# Reviewing a minibinder for an archaeal cofactor biosynthesis protein

An asparagine sits in the middle of this binding site, just after a proline at the start of a helix, with a side chain that can both donate and accept hydrogen bonds. Around it lie a glycine-rich loop leading into another helix and a tail near the C-terminus. The target is a dinitrogenase iron-molybdenum cofactor biosynthesis protein from a Thermoplasmatales archaeon, and the binder is a 72-residue minibinder with two helices. All structures and outcomes here are computed predictions, and none comes from a laboratory measurement.

Target sequence: MHHQEMSQMWNSHGEIVGGDRMKVLITADGEDLEAKVDVKFGRAPYFLIVDTDNLSFEAMKNEAANEFGGAGVKAAQSVINKGVEAVITGNIGPNAYQVLRRAGIRIFKAGGKKVREAIEDLKNNELEEIVSPGPRGMFK

Starting binder: EEEEEEELEELEEELEDFIKIFLEAAEYLEERLFNPEEGITREEAEFYIDELYDSLYLIRMLIFEIEERRAR

Structure prediction before any mutation:
Amino acid sequence: MHHQEMSQMWNSHGEIVGGDRMKVLITADGEDLEAKVDVKFGRAPYFLIVDTDNLSFEAMKNEAANEFGGAGVKAAQSVINKGVEAVITGNIGPNAYQVLRRAGIRIFKAGGKKVREAIEDLKNNELEEIVSPGPRGMFK
Amino acid sequence: EEEEEEELEELEEELEDFIKIFLEAAEYLEERLFNPEEGITREEAEFYIDELYDSLYLIRMLIFEIEERRAR
């Protein structure tokens, strides 16, 4: 018998399998699901941590957003401490990307979409996964 | 003992990765600053400056960790 306590997150092809039970963090320009996914990861004003099963969420300020330098890495470390399985964001720099990926967190691109829409797109495997941002990421 | 050497080698690889990220960001910032047809925007400059600081933060932490392991 399968142990159903663990969320079945990804199949052998990297697709979300069968479950709505996923904890995701979204970088956002506001404090609720009607806000937009922010176009930048490290300096987004808010993080929304959402349970995809029932859309319950917690909003918090990204304390790194106004730091002089180092915002991306500090934001990434904060995200890791929240125990999320995935991040939905806009553009992400190569340092923050590498920190999140080394922690096993997958990153999906949805800058400018409503948060609610981006969550639905993730659940339907319709979001682009960021797999190689490069040093020119935001300004290619 | 071989596990410890593999862990140190992984840390050294990680350090090399962030050094490369630093150098590429610095090179691109330089290219944009000296573009005679277009200047760099404030947003572009801030992005690459942030990446340089992010890389340095990680490089410093990795150097500390590597030196700690070598001292054992």

The asparagine is the target's N95. The glycine-rich loop spans F68 to G70, and the tail G134 to F139. Mutations are always in the binder, and each mutant is made from and compared with the incumbent, the best design so far.

## 1. S55T and L58M

On the binder's second helix, S55 hydrogen-bonds to the target's N95, while L58 rests against its V73, N95 and V99. The mutant ranks far worse than the starting design, which remains the incumbent.

The prediction settles on no reliable binding arrangement, so there are no new contacts to inspect. Threonine's branched side chain might crowd N95, but this pair cannot assign blame.

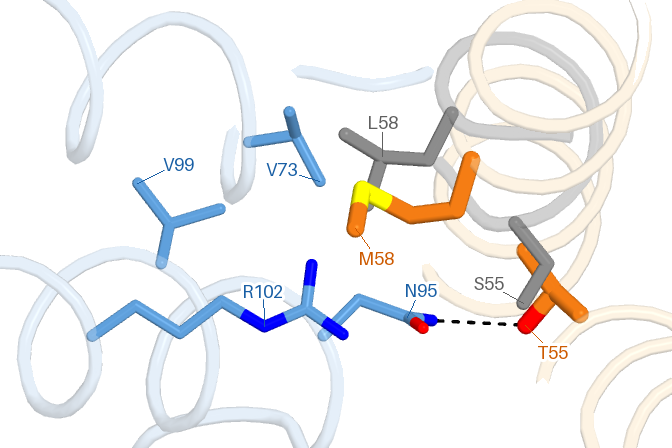
S55T and L58M near target V73, N95, V99 and R102, with old side chains in gray, new ones in orange and target residues in blue. Throughout, dashed lines are the polar contacts of just the one model drawn; only those that persist from model to model count as bonds in the text.

## 2. D50Y

Binder D50 forms a salt bridge with target R43. With tyrosine there, the design ranks about level with the incumbent, and the mutation is not kept.

Y50 lies against R43, and a few contacts shift elsewhere. An aromatic ring can stack on an arginine, which may make up for the lost charge pair.

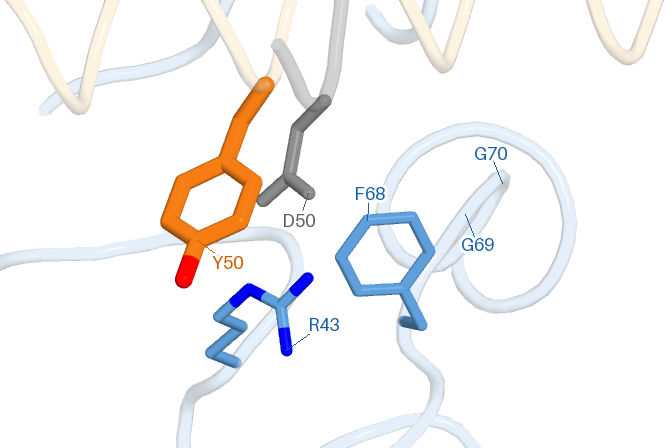
D50Y beside target R43, F68, G69 and G70.

## 3. Y53L

Y53 of the binder covers F68 and G69 in the target's glycine-rich loop. The leucine mutant scores above the starting design and becomes the incumbent.

L53 touches the same residues, and binder Y48 picks up target P135. The contacts do not clearly explain the gain, though a compact nonpolar side chain that favors helices may suit this spot.

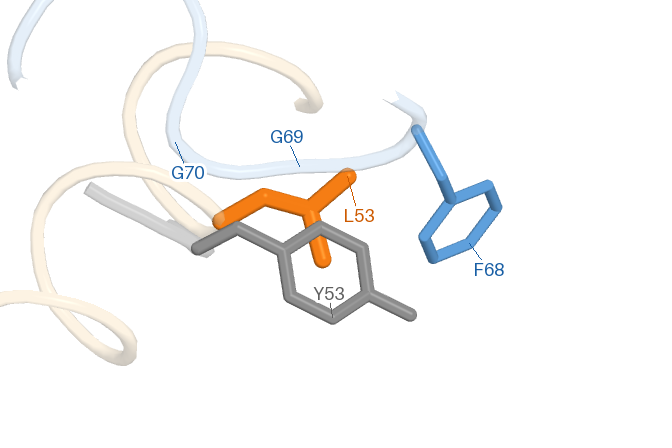
Y53L against target F68, G69 and G70.

## 4. E13Q and Y57D

Binder E13 only grazes target R102, whereas Y57 lies across the target's G70, V73 and K74. Together the mutations rank far worse and are discarded.

Neither new residue holds a lasting contact, and binder D54 loses its hydrogen bond to the backbone of target A71. The missing ring is the likelier cause, since a short, charged aspartate is poor cover for a valine, but it is not tested alone.

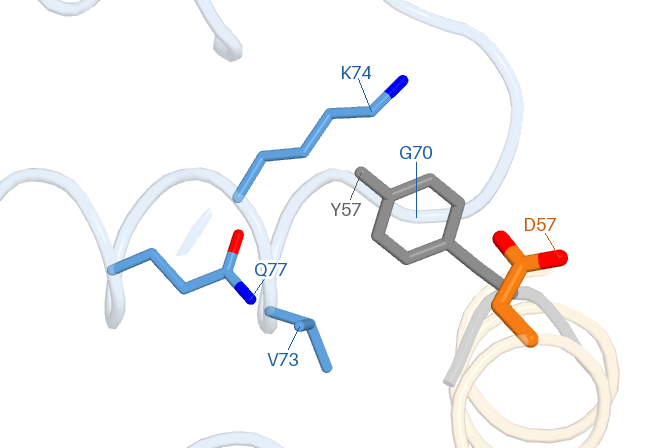
Y57D with target G70, V73, K74 and Q77.

## 5. Y57H

Here binder Y57, with its contacts to target G70, V73 and K74, changes by itself. Histidine scores below tyrosine, so the incumbent stands.

H57 just brushes V73. Binder L53 slips off target F68, and D54 again loses its bond to target A71. A smaller, more polar ring probably cannot span this patch or steady the neighboring contacts.

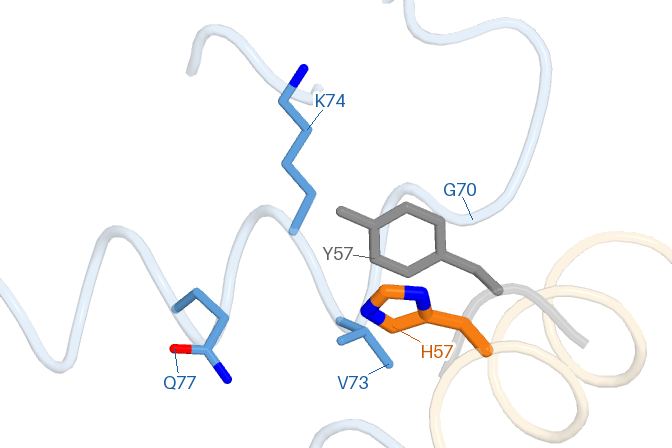
Y57H near target G70, V73, K74 and Q77.

## 6. E14Q and F47Y

E14, on the binder's first helix, leans on target R102. F47, on the second, meets M138 and F139 in the target's tail. This mutant ranks better, and both mutations carry forward.

Q14 still leans on R102. Y47 hydrogen-bonds to the backbone of target P135 and G137 while lying against R136, G137 and F139. A hydroxyl that pins exposed loop backbone is an attractive explanation, although E14Q may also contribute.

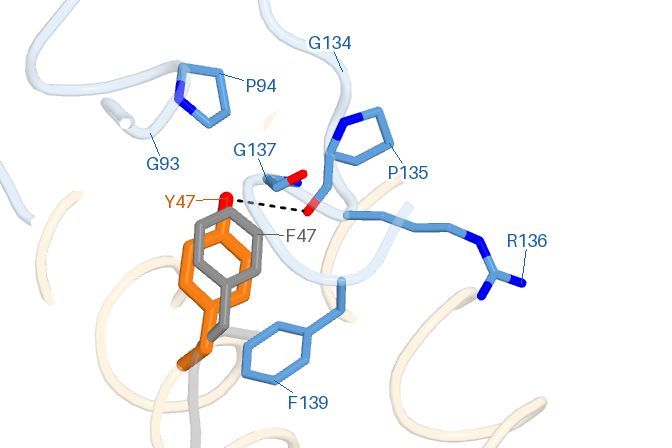
F47Y among target G93, P94, G134, P135, R136, G137 and F139.

## 7. E24D and D50Y

Binder E24 rests on target P135, and D50 pairs with target R43. The combination scores below the incumbent and is dropped.

D24 still reaches P135 and Y50 lies on R43, but binder E51 loses its hydrogen bond to the backbone of target N95. D50Y alone made little difference earlier, which casts suspicion on the shorter D24. The background has changed since then, so that remains an inference.

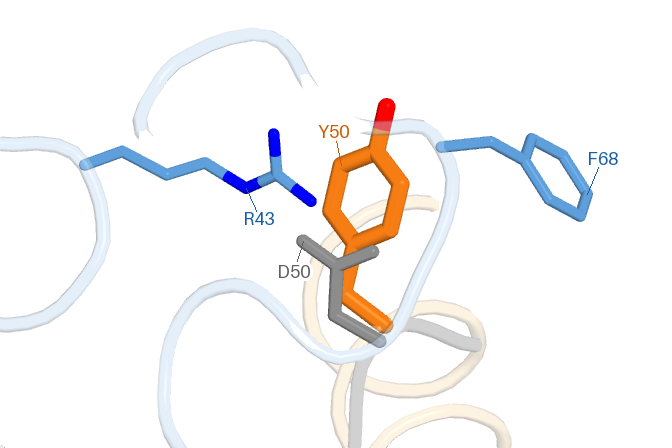
D50Y next to target R43 and F68.

## 8. F18L

From the binder's first helix, F18 presses against target N95 and Q98. Leucine in its place ranks far worse, and phenylalanine stays.

L18 scarcely reaches either residue. The salt bridge from binder D17 to target R102 disappears, as do some contacts with the tail. The broad, flat ring seems to seat this helix on the target in a way that leucine cannot.

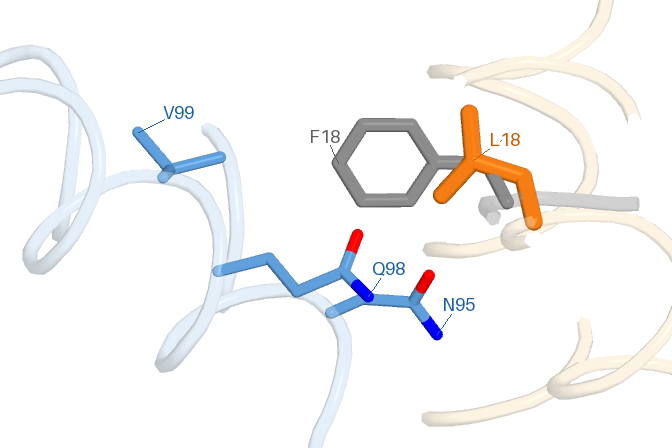
F18L facing target N95, Q98 and V99.

## 9. E16R

Binder E16, also on the first helix, has no persistent contact with the target. Reversing its charge leaves the ranking essentially unchanged, and the incumbent is retained.

R16 finds no partner on the target either. The position probably faces solvent, where either long, charged side chain is comfortable.

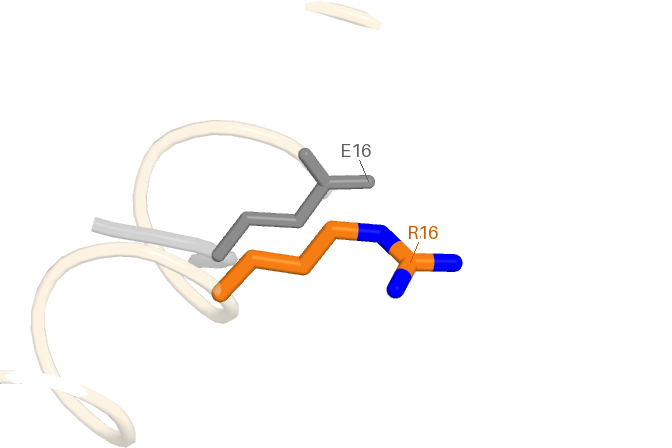
E16R, with no target residue close enough to be drawn.

## 10. S55A

This mutation removes the hydroxyl through which binder S55 hydrogen-bonds to target N95. The mutant scores below the incumbent and is set aside.

A55 makes only glancing contact with N95. Binder E51 also loses its bond to that residue's backbone, and L58 no longer touches it. The serine appears to support a wider network around the asparagine.

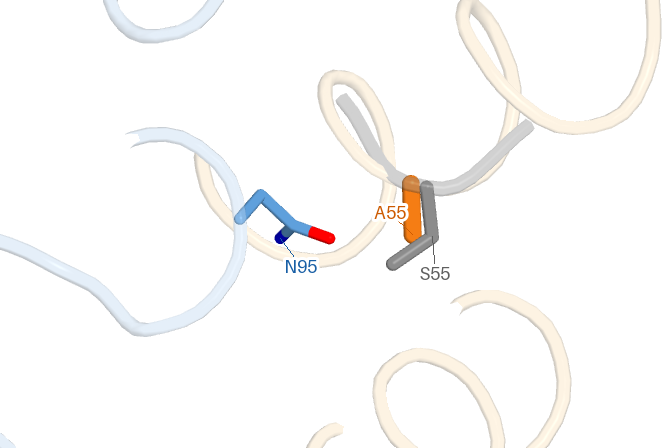
S55A beside target N95.

## 11. Q14E and F18Y

Binder Q14, which touches target R102, reverts to glutamate, and F18, which covers target N95 and Q98, gains a hydroxyl. The result is a near tie, so the incumbent holds.

Both residues keep their partners, although binder E51 loses its bond to the N95 backbone. Unless the effects cancel, position 18 accepts either aromatic ring and position 14 is fairly indifferent. That would point toward Y47 as the source of the gain in mutant 6.

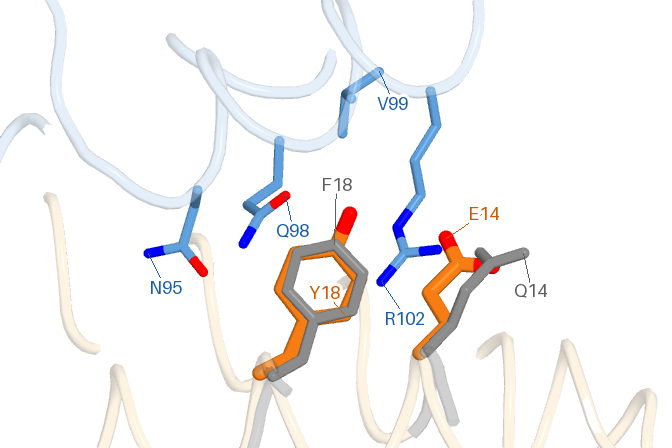
F18Y and Q14E with target N95, Q98, V99 and R102.

## 12. E24D, L53D and L58F

In the incumbent, E24 touches target P135, L53 touches target G69, and L58 sits on target V73, N95 and V99. The triple mutant ranks far worse and goes no further.

Both aspartates barely meet the target, and F58 keeps V73 and V99 but leaves N95. Binder E51 and D54 lose bonds to the backbone of target N95 and A71, respectively. Lost packing and a bulky ring that shifts the helix are both plausible causes.

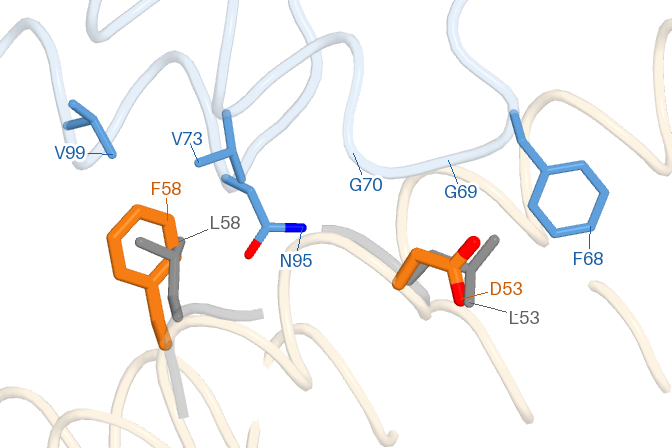
L58F and L53D near target F68, G69, G70, V73, N95 and V99.

## 13. E24D, D54E and M61S

Binder D54 hydrogen-bonds to the backbone of target G70, A71 and G72, where the loop turns into a helix. E24 rests on target P135, and M61 grazes target Q77. This mutant scores far below the incumbent and is rejected.

E54 occupies the same spot but keeps only the bond to G72, while D24 and S61 make little or no contact. Aspartate is well suited to capping the exposed backbone amides at the start of a helix, and glutamate may be too long here. The other mutations could share the blame.

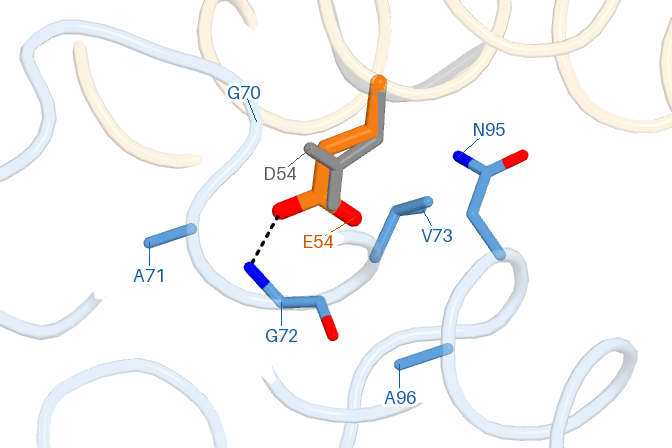
D54E with target G70, A71, G72, V73, N95 and A96.

## 14. Y57A and L58Y

These binder neighbors share target V73, with Y57 also touching K74 and L58 also touching N95 and V99. Changing both puts the design far below the incumbent, which stays.

A57 merely skims target G70. Y58 retains V73 and V99, but binder E51 loses its bond to the N95 backbone. A ring at 58 apparently cannot stand in for the one removed from 57, and may itself be too bulky.

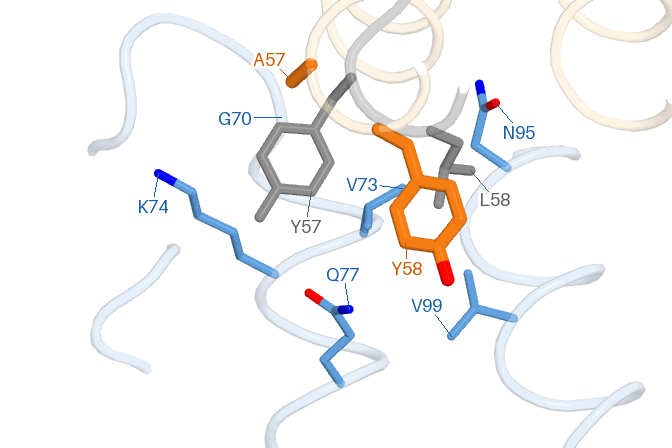
L58Y and Y57A among target G70, V73, K74, Q77, N95 and V99.

## 15. E1S, L58M and E65K

Binder E1 and E65 have no regular target contacts, while L58 lies on target V73, N95 and V99. The mutant ranks better and takes over as incumbent with all three mutations.

M58 rests on V73 and V99, binder F18 now reaches V99 too, and S1 and K65 stay clear of the target. Flexible methionine may fit the valines well, or removing glutamates may ease repulsion within this very acidic binder. The contributions cannot be separated. Methionine's acceptance here does suggest that S55T was the trouble in mutant 1.

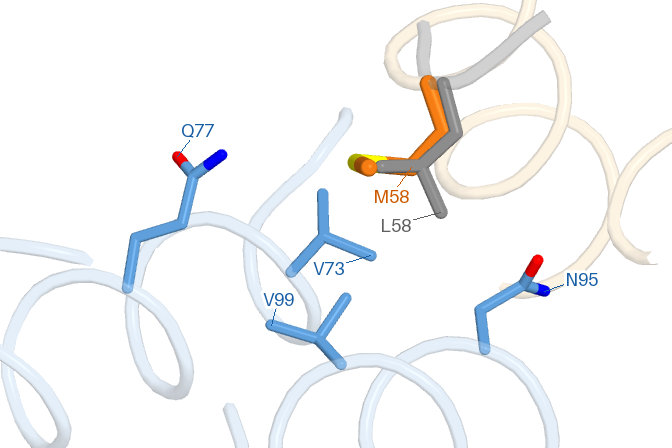
L58M near target V73, Q77, N95 and V99.

## 16. F18V, D54L and Y57Q

Binder F18 covers target N95, Q98 and V99. D54 bonds to the target backbone from G70 through V73, and Y57 lies on target V73 and K74. Replacing all three ranks far worse, leaving the incumbent in place.

No dependable binding arrangement emerges. Leucine's side chain cannot accept hydrogen bonds, and shrinking either ring has already proved costly, so several losses probably add up.

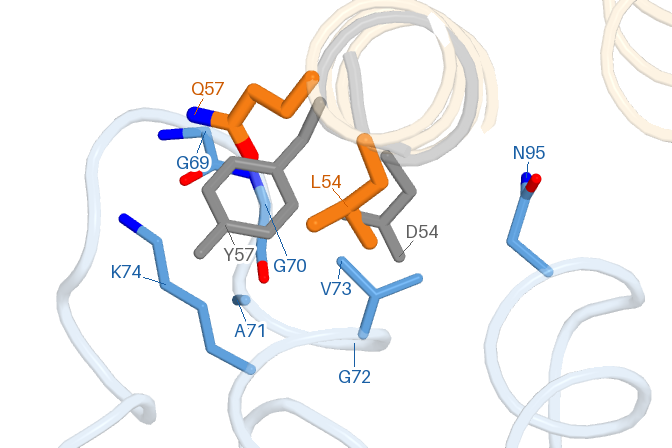
D54L and Y57Q, with the mutant laid onto the earlier design's pose, near target G69 to K74 and N95.

## 17. E13Y, F18L and E51D

Binder E13 brushes target R102, and F18 covers target N95, Q98 and V99. E51 lies over target G93 and P94 and hydrogen-bonds to N95, including its backbone. The mutant scores far below the incumbent and is not adopted.

Y13 has no stable contact, L18 hardly touches N95, and D51 keeps only P94. Several other contacts from the first helix vanish. Aspartate looks too short to reach N95, but F18L alone caused a large drop, so the cost of E51D is uncertain.

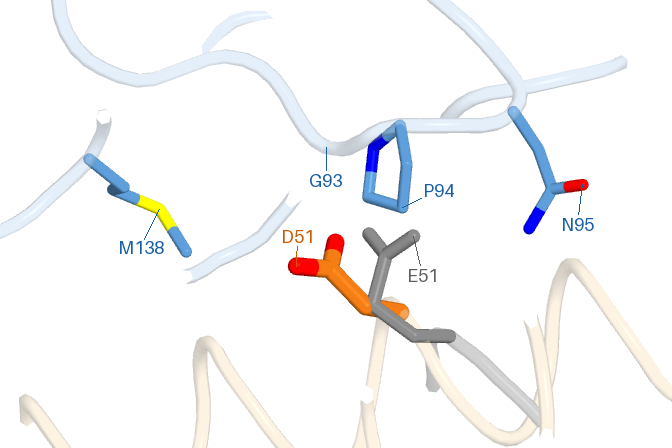
E51D beside target G93, P94, N95 and M138.

## 18. Y28R, Y47A and D50S

Binder Y28 lies on target P135 and R136, Y47 packs into the same tail and bonds to its backbone, and D50 pairs with target R43. These mutations rank far worse, and none is kept.

R28 only grazes target F139, A47 touches just M138, and S50 loses the target. Removing both rings probably loosens the hold on the tail, and serine offers R43 neither a charge nor a ring. Their separate effects are unknown.

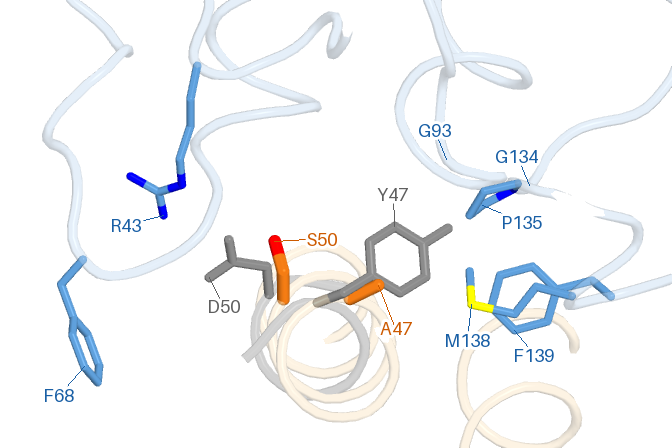
Y47A and D50S with target R43, F68, G93, G134, P135, M138 and F139.

## 19. E44K

Binder E44 rests against F139 in the target's tail. With lysine there, the design scores below the incumbent, which is kept.

K44 makes no sustained contact, and the tail contacts rearrange: binder E43 loses F139, and Y47 trades its backbone bond to target P135 for one to M138. A positive charge may be unwelcome near target R136, though no direct repulsion is seen.

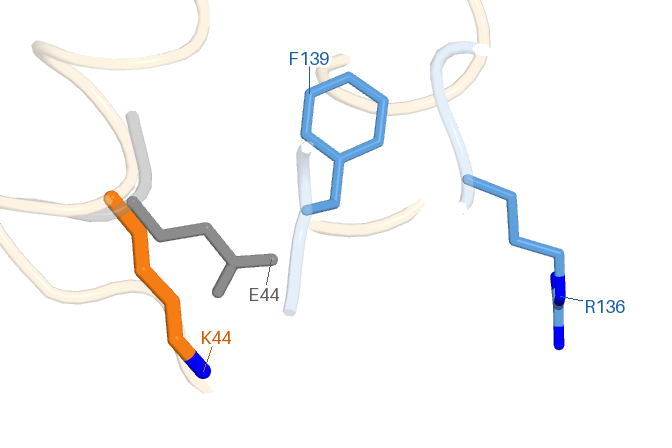
E44K near target R136 and F139.

## What this target wants

The best design is mutant 15, which carries E1S, E14Q, F47Y, Y53L, L58M and E65K. It ranks far better than the starting design, and its interface is predicted with confidence.

Final binder: SEEEEEELEELEEQLEDFIKIFLEAAEYLEERLFNPEEGITREEAEYYIDELLDSLYMIRMLIFKIEERRAR

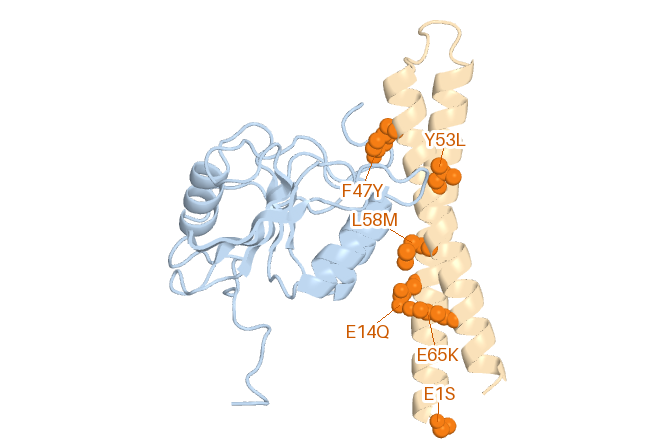
The whole final complex, with the target in pale blue, the binder in pale orange and side chains that differ from the start as orange spheres.

The predictions favor a polar center with precise reach. Binder S55 and E51 hydrogen-bond to target N95, and D54 bonds to the target backbone from G70 through V73. Serine's value is shown directly, while the case for E51 and D54 rests on their contacts and on combined mutations.

Around that center, the predictions favor large rings: phenylalanine, or probably tyrosine, at binder position 18 over target N95 and Q98, tyrosine at 57 over V73 and K74, and tyrosine at 47 to engage the tail's backbone. Leucine suits position 53 beside the glycine-rich loop, and methionine or leucine suits 58 against the target's valines. At the edge, glutamate is preferred to lysine at 44, while positions 14, 16 and 50 appear more forgiving.

The changes to avoid, by these predictions, are smaller side chains at 18 or 57 and loss of the serine at 55. With less certainty, they also disfavor altering the length of the acids at 24, 51 and 54, putting a ring at 58, and stripping the tyrosines that hold the target's tail.